The target was 5-hydroxyisourate hydrolase from Enterobacterales.

Target sequence: MNKSALYLLLTPLMMAPALSIAASDILSVHILNQQTGKPASNVEVTLEKKQSNTWVRLNSEKTDNDGRIKSIWPDNTETPTVGDYRVVFKTGEYFKEQGKESFFPEIPVEFHINNVNEHYHIPLLLSQYGYSTYRGS

Starting binder: QESEEEIQSHFPLTEEQQKMLMKIFDMDERKYERKLEGDEEDDEEEDKEMLRYMRIINEAMKKYASQ

Structure prediction before any mutation:
Amino acid sequence: MNKSALYLLLTPLMMAPALSIAASDILSVHILNQQTGKPASNVEVTLEKKQSNTWVRLNSEKTDNDGRIKSIWPDNTETPTVGDYRVVFKTGEYFKEQGKESFFPEIPVEFHINNVNEHYHIPLLLSQYGYSTYRGS
Amino acid sequence: QESEEEIQSHFPLTEEQQKMLMKIFDMDERKYERKLEGDEEDDEEEDKEMLRYMRIINEAMKKYASQ
């Protein structure tokens, strides 16, 4: 006749795991400014999916102080579907806010998702003159 | 380590520059992971090497853009 089992049912364990899984797992980006050697913070990045020859916006976020968006996938969205996507880095506005010009008003990077259970990472090395990217891990 | 075929750039990088690009992000990833673990120790030599690689690639981009 111990009531100890009821205490285990009232622990807040149920709240933490669901939020971590949903927020972190699908698509991340990371921007380094190669002219300064520092992360590029406050850069707007838009996620889009190709549907019927048009790009449909799914989400937009800004990079943090480490130049990262840890998960750009929309909250409470079902698992990703197979298809063509792009992230659009709004780098022209980033340079403009620093009083600099950039030939590229934005940088689209297209990629294809064929395995919906993988994590995808897109690093961007950024300059006023151009950029480099690859599929990261 | 054989995934280098997926590198994209505004201009064609040499194989050496592609390796530098990947090293830049690998060094920055390790630095970020140390920060998340509460390790505040900076590696000054690694930071200098990262900046050197960034400068090399930036100068290549500038030269290509002038063509």
């Amino acid at each position: 006749m111990n009531k100890s089992a009821l205490y285990l049912l009232l622990t807040p364990l149920m709240m933490a795991p669901a939020l971590s899984i949903a927020a972190s797992d699908i698509l991340s980006v990371h921007i380094l400014n190669q002219q300064t050697g520092k992360p590029a913070s406050n850069v707007e990045v838009t996620l889009e999916k190709k549907q019927s020859n048009t790009w449909v916006r799914l989400n937009s976020e800004k990079t943090d102080n480490d130049g990262r968006i840890k998960s750009i996938w929309p909250d409470n969205t079902e698992t990703p579907t197979v298809g063509d996507y792009r992230v659009v880095f709004k780098t022209g506005e980033y340079f403009k806010e620093q009083g600099k010009e950039s030939f590229f008003p934005e940088i689209p990077v297209e990629f294809h998702i064929n395995n919906v259970n993988e994590h995808y990472h897109i690093p961007l090395l950024l300059s006023q003159y151009g950029y480099s990217t690859y599929r990261g891990s | 380590q054989e995934s280098e075929e997926e590198i994209q750039s505004h201009f064609p990088l040499t194989e050496e520059q592609q390796k530098m690009l990947m090293k830049i992000f690998d060094m920055d990833e390790r630095k970020y992971e140390r920060k998340l673990e509460g390790d505040e120790e900076d590696d000054e030599e690694e930071d200098k090497e990262m900046l050197r690689y960034m400068r090399i690639i930036n100068e290549a981009m500038k030269k290509y853009a002038s063509q």

Every structure and outcome below reflects how a structure prediction model saw the interface, not a lab measurement.

## Step 1: L13S/M54H

In the binder, loop residue L13 grazed target S132, while M54 on helix 2 lay against target L32, Q34, G37 and L125. Introducing L13S/M54H sharply lowered predicted affinity, so the starting design remained the reference. The variant could not be placed reliably. A polar ring may suit that largely nonpolar patch poorly, although L13S could have contributed.

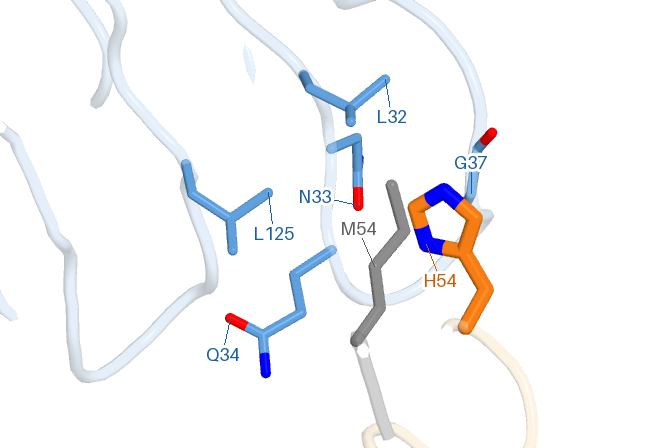
M54H beside target L32, Q34, G37 and L125, with the old side chain gray, the new one orange and target residues blue. These views use one predicted model apiece and draw its polar contacts as dashes; the text counts only contacts that most of the models share.

## Step 2: L21V

L21, on binder helix 1, rested against target L125, S132 and Y134. There was reason to expect much stronger binding from L21V, which became the reference. Valine kept all three partners, and binder I57 lost its packing against target L125. Those contacts don't explain the gain; perhaps a shorter side chain let the helix settle more comfortably.

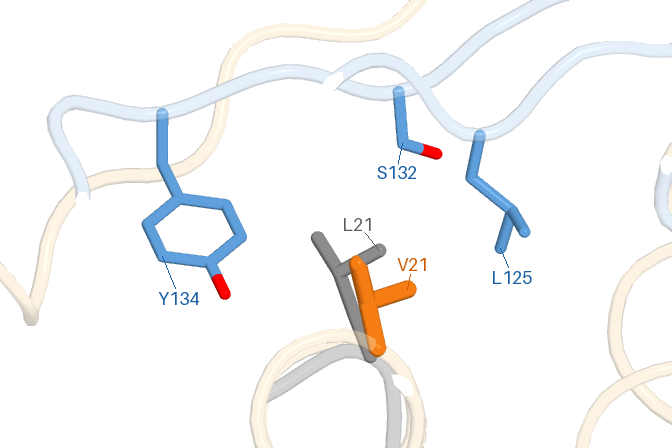
L21V with target L125, S132 and Y134.

## Step 3: V21I/Y32F

Binder V21 touched target L125, S132 and Y134, and Y32, further along helix 1, leaned on target D66 and R68. The V21I/Y32F form was predicted to perform far worse than the reference and was dropped. I21 lost target Y134, whereas F32 kept both neighbours. Either the extra bulk at 21 or the missing hydroxyl near charged residues could have been responsible.

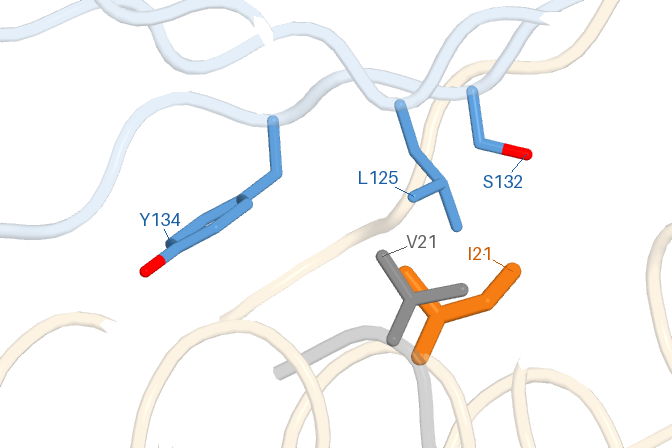
V21I with target L125, S132 and Y134.

## Step 4: E4K/E29L

Binder loop residue E4 had no steady partner, but E29 on helix 1 formed a salt bridge with target R68. Introducing E4K/E29L greatly reduced modelled affinity, and neither was kept. K4 stayed unengaged, L29 only brushed target R68 and S137, and binder N58 lost its hydrogen bonds. Removing the charge opposite the arginine seemed the likeliest cause.

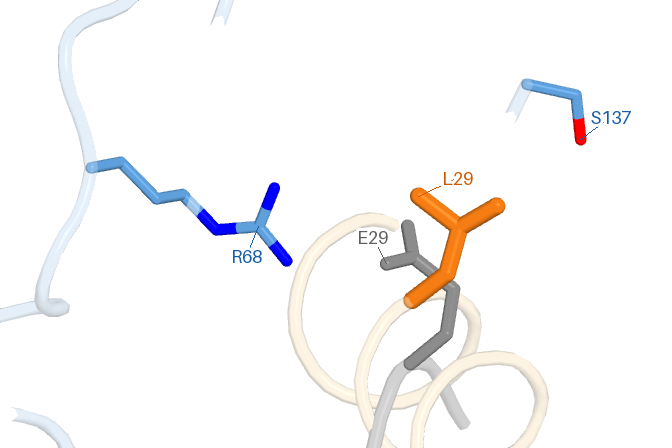
E29L with target R68 and S137.

## Step 5: E6D/H10F/M54L

In the binder's loop, E6 skimmed target T133 and Y134, while H10 touched target F104 and G130 and paired backbones with Y131. Binder M54 covered the patch around target L32. Much weaker binding was expected from E6D/H10F/M54L, so the reference stood. No dependable pose emerged. This second setback involving M54 suggested that flexible methionine fitted well there, but neither step isolated it.

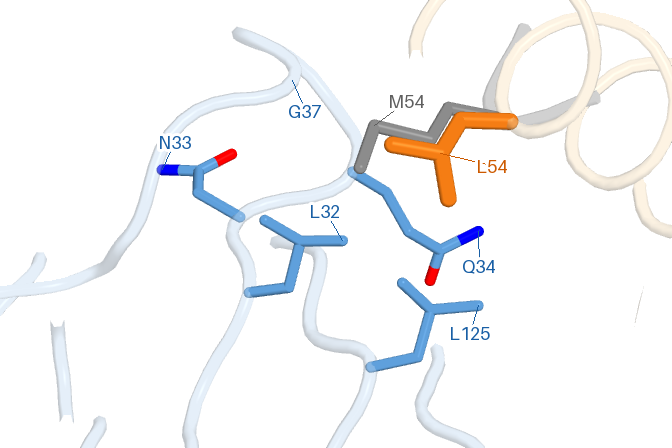
M54L with target L32, Q34, G37 and L125.

## Step 6: M22D/F25Q

On binder helix 1, M22 touched target Y134, and F25 spanned target H30, L32, P123, L124, L125 and Y134. The M22D/F25Q form fell far below the reference in the predictions and was discarded. D22 hardly reached the tyrosine. Q25 hydrogen-bonded to target H30 but lost the leucines, probably a poor trade for an aromatic ring covering hydrophobic surface.

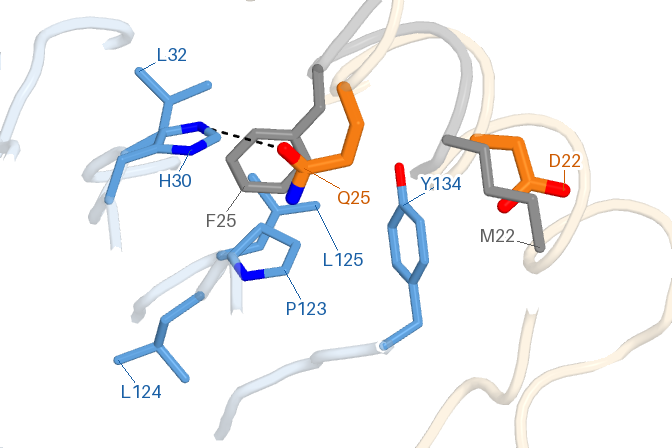
M22D/F25Q with target H30, L32, P123, L124, L125 and Y134.

## Step 7: Q8E/D28M/N58H

Binder loop residue Q8 paired backbones with target T133. D28 on helix 1 contacted target H30, L32 and R68, and N58 on helix 2 hydrogen-bonded to target Q34 and S127. Introducing Q8E/D28M/N58H cut predicted affinity steeply, and none was retained. Without a trustworthy pose, the cause stayed open, though disturbing several polar contacts at once was a plausible one.

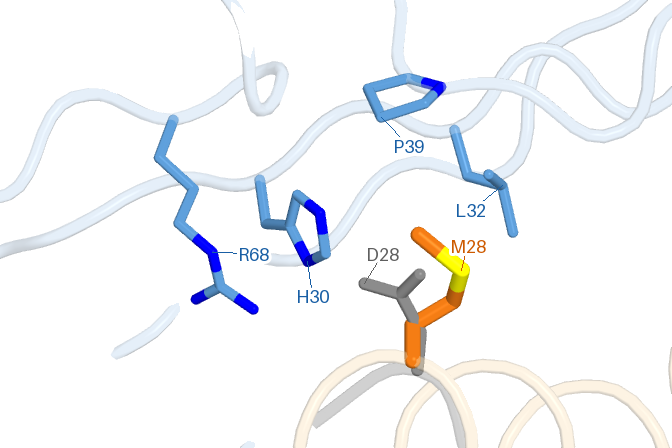
D28M with target H30, L32, P39 and R68.

## Step 8: S3A/M22F/I24Q

Binder loop residue S3 made no lasting contact; on helix 1, M22 met target Y134 and I24 met target L125. The model gave reason to expect far weaker binding with S3A/M22F/I24Q, leaving the reference unchanged. It found no convincing arrangement for the complex. Crowding at 22 or a polar amide beside the target's leucine might have been to blame.

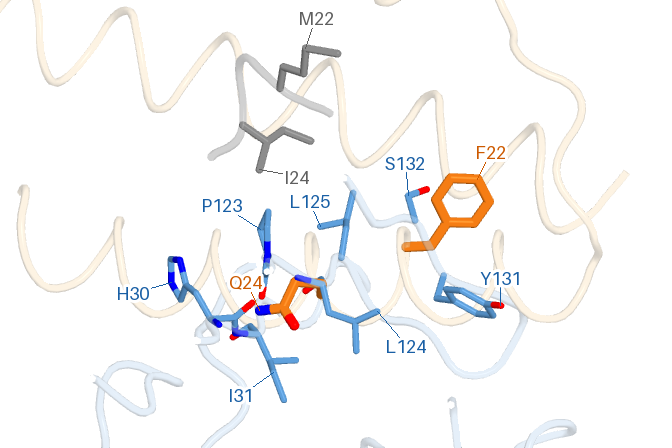
M22F/I24Q laid onto the earlier design's pose, with target H30, P123, L124, L125 and S132.

## Step 9: E6H/N58E

Binder E6 lightly touched target T133 and Y134, while N58 hydrogen-bonded to target Q34 and S127 and lay against Y129. The E6H/N58E form was computed to perform on a par with the reference, which stayed in place. H6 remained peripheral. E58 preserved both hydrogen bonds and added one to target Q35, so glutamate appeared an adequate replacement, without an evident benefit.

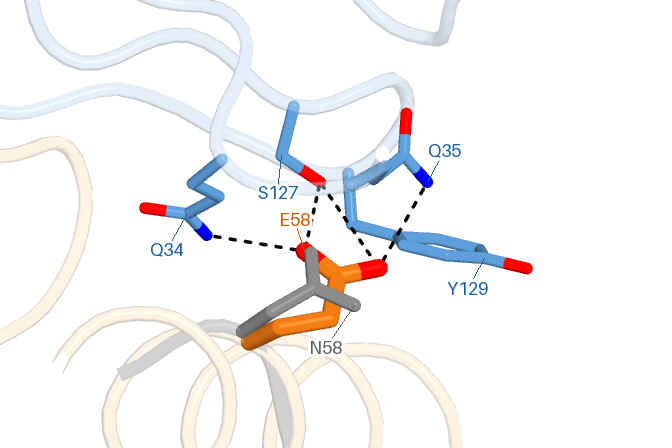
N58E with target Q34, Q35, S127 and Y129.

## Step 10: M22W/F25D

Binder M22 sat against target Y134, and F25 covered the neighbouring hydrophobic patch. Introducing M22W/F25D lowered predicted affinity, and the pair was set aside. Both new residues touched target Y134, D25 through a hydrogen bond as well, but phenylalanine's other partners were lost. A short, charged side chain presumably could not replace that broad nonpolar contact.

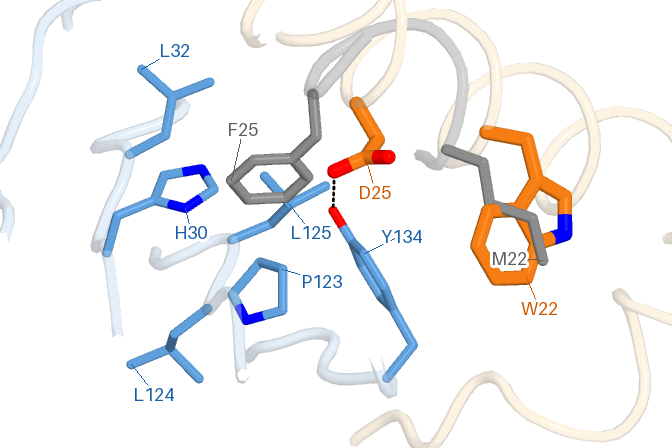
M22W/F25D with target H30, L32, P123, L124, L125 and Y134.

## Step 11: V21W

Binder V21 nestled among target L125, S132 and Y134. V21W was expected to make binding much weaker, so valine stayed. The model could no longer position the binder with confidence. Since leucine had also done worse than valine as a single change, the simplest reading was that this site had little room.

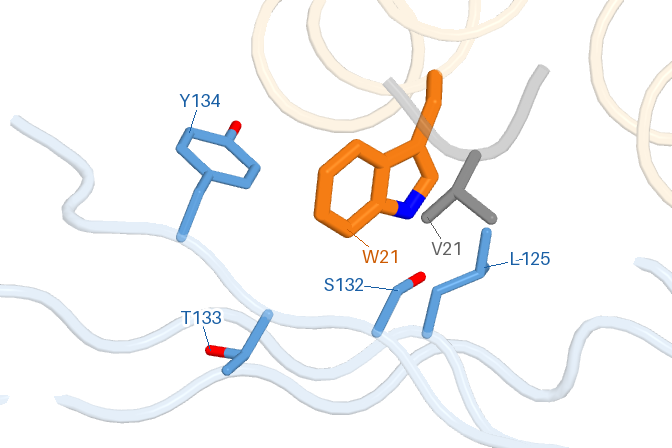
V21W with target L125, S132, T133 and Y134.

## Step 12: E4D/N58Y/K62M

Binder E4 was unengaged, N58 hydrogen-bonded to target Q34 and S127, and K62 on helix 2 lay against target Y129. The E4D/N58Y/K62M form performed worse than the reference in the model and was not adopted. D4 stayed free and M62 kept the tyrosine contact. Y58 exchanged both hydrogen bonds for one to target Q35, which may have been insufficient compensation.

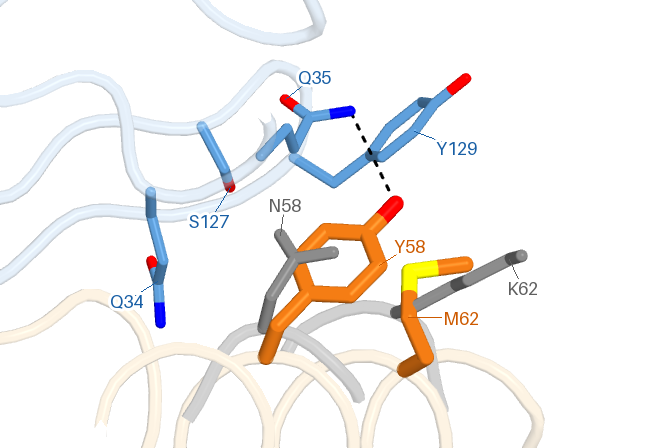
N58Y/K62M with target Q34, Q35, S127 and Y129.

## Step 13: E4D/Y32I/I57F

Binder E4 had no regular partner, Y32 rested on target D66 and R68, and I57 on helix 2 grazed target Q34 and L125. Introducing E4D/Y32I/I57F brought a large drop in computed affinity, and the reference held. No reliable pose was available to explain it. Losing the ring at 32 and adding bulk at 57 were both candidates.

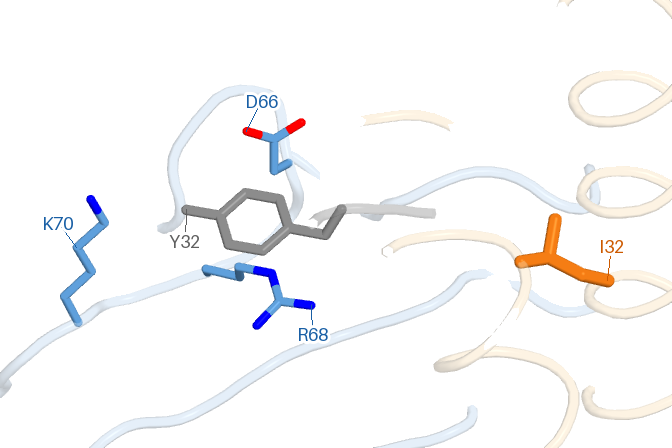
Y32I laid onto the earlier design's pose, with target D66, R68 and K70.

## Step 14: S3H/N58H/K62I

Binder S3 lacked a steady contact, N58 bonded to target Q34 and S127, and K62 touched target Y129. There was reason to expect far weaker binding from S3H/N58H/K62I, which was discarded. H3 remained free and I62 scarcely reached the tyrosine. H58 lay against target Q34 and Q35 without hydrogen bonds, suggesting that contact alone was not enough there.

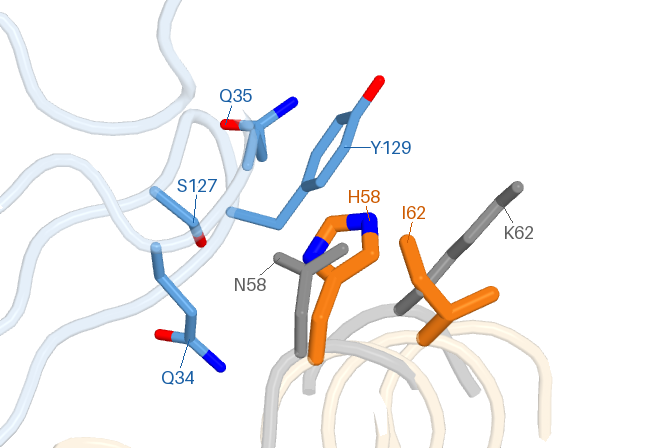
N58H/K62I with target Q34, Q35, S127 and Y129.

## Step 15: D28A/E29D

Binder D28 and E29 both formed salt bridges with target R68; D28 also hydrogen-bonded to target H30 and touched L32. The D28A/E29D form was predicted to outperform the reference and replaced it. A28 made only glancing contacts, while D29 kept the salt bridge. Binder I57 regained target L125, and binder N58 lost its bond to target S127. Possibly one acid satisfied the arginine, and stripping water from a second cost more than its contacts returned.

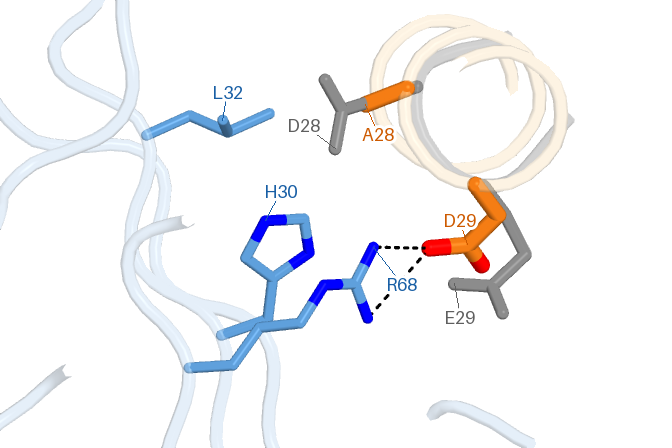
D28A/E29D with target H30, L32 and R68.

## Step 16: S3F/H10T/M61E

Binder S3 was free, H10 contacted target F104, G130 and Y131, and M61 on helix 2 lay over target Y129, G130 and Y131. Introducing S3F/H10T/M61E raised predicted affinity, and all three were carried forward. F3 found no steady partner. T10 kept its backbone pairing with target Y131 and added another hydrogen bond to that backbone, while binder S9 gained bonds to target Y131 and S132. E61 hydrogen-bonded to target S127 and the G130 backbone. This richer polar network probably helped, though no single substitution could be credited.

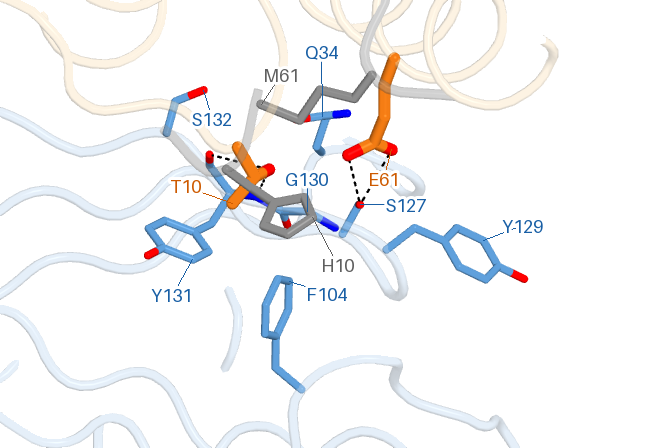
H10T/M61E with target F104, S127, Y129, G130, Y131 and S132.

## Step 17: L13M/I57W

Binder L13 brushed target S132, and I57 now rested on target Q34. L13M/I57W was expected to weaken binding greatly and was not kept. M13 stayed marginal, while W57 touched target L125 instead of Q34. That small shift hardly explained the loss, but, as in step 13, an aromatic at 57 may have been too bulky.

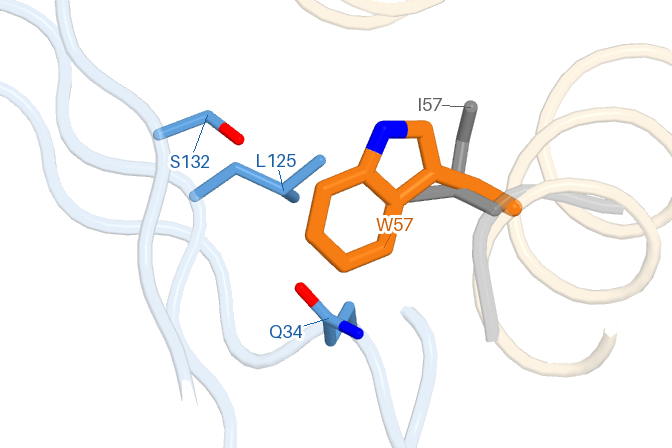
I57W with target Q34, L125 and S132.

## Step 18: I24F/F25M/N58L

Binder I24 skimmed target L32 and L125, F25 filled the hydrophobic patch, and N58 hydrogen-bonded to the side chain and backbone of target Q34. The I24F/F25M/N58L form was modelled as far worse than the reference and was dropped. F24 settled against both leucines, but M25 lost target H30 and L124, and L58 made no hydrogen bonds. Those losses apparently outweighed the added packing.

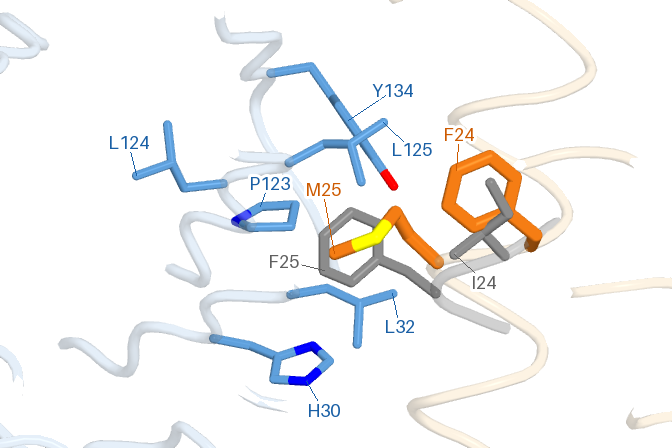
I24F/F25M with target H30, L32, P123, L124, L125 and Y134.

## Step 19: F25L/D29A/E61M

Binder F25 occupied its usual patch, D29 paired with target R68, and E61 bonded to target S127 and G130. Introducing F25L/D29A/E61M lowered predicted affinity severely, so the reference stayed. L25 lost target H30, L32 and L124, A29 could not form the salt bridge, and M61 lay against target G130 and Y131 without hydrogen bonds. Binder N58 also lost its bonds to target Q34. Any of these losses could have contributed.

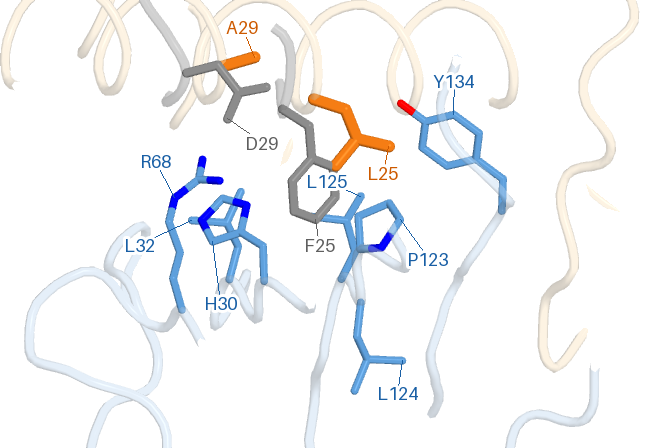
F25L/D29A with target H30, L32, R68, P123, L124, L125 and Y134.

## The final design and its lessons

The best design came from step 16 and carried S3F/H10T/L21V/D28A/E29D/M61E. It was predicted to bind far better than the start, with a confidently modelled interface.

Final binder: QEFEEEIQSTFPLTEEQQKMVMKIFDMADRKYERKLEGDEEDDEEEDKEMLRYMRIINEAEKKYASQ

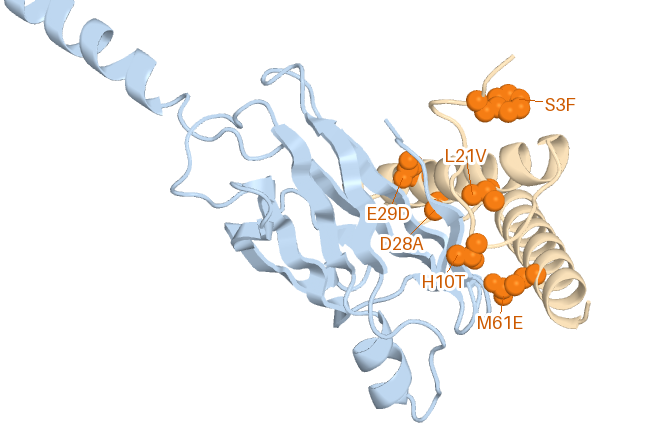
The whole final complex, with the target pale blue, the binder pale orange and side chains that differ from the start as orange spheres.

The predictions favored a closely fitted hydrophobic centre on binder helix 1. That meant phenylalanine at 25, reaching across target H30, L32, P123 to L125 and Y134, and a small valine at 21 beside target L125 and Y134. Position 21 offered the cleanest evidence, because it was changed alone. Every variant replacing binder F25, M22, Y32 or M54 fared worse, though always with other substitutions present.

Around that centre, the model preferred well-placed polar groups. An acid at binder 29 faced target R68, and alanine sufficed at 28. Binder 58 did best with a hydrogen-bonding partner for target Q34, either asparagine or glutamate. Threonine at 10 and glutamate at 61, introduced together, bonded to the target stretch from S127 to Y131, while binder residues 8 and 10 paired backbones with the target strand at T133 and Y131.

The changes to avoid, by these predictions, were larger side chains at binder 21 or 57, smaller or polar ones at 25, loss of the charge at 29, and residues at 58 that gave up the hydrogen bond to target Q34.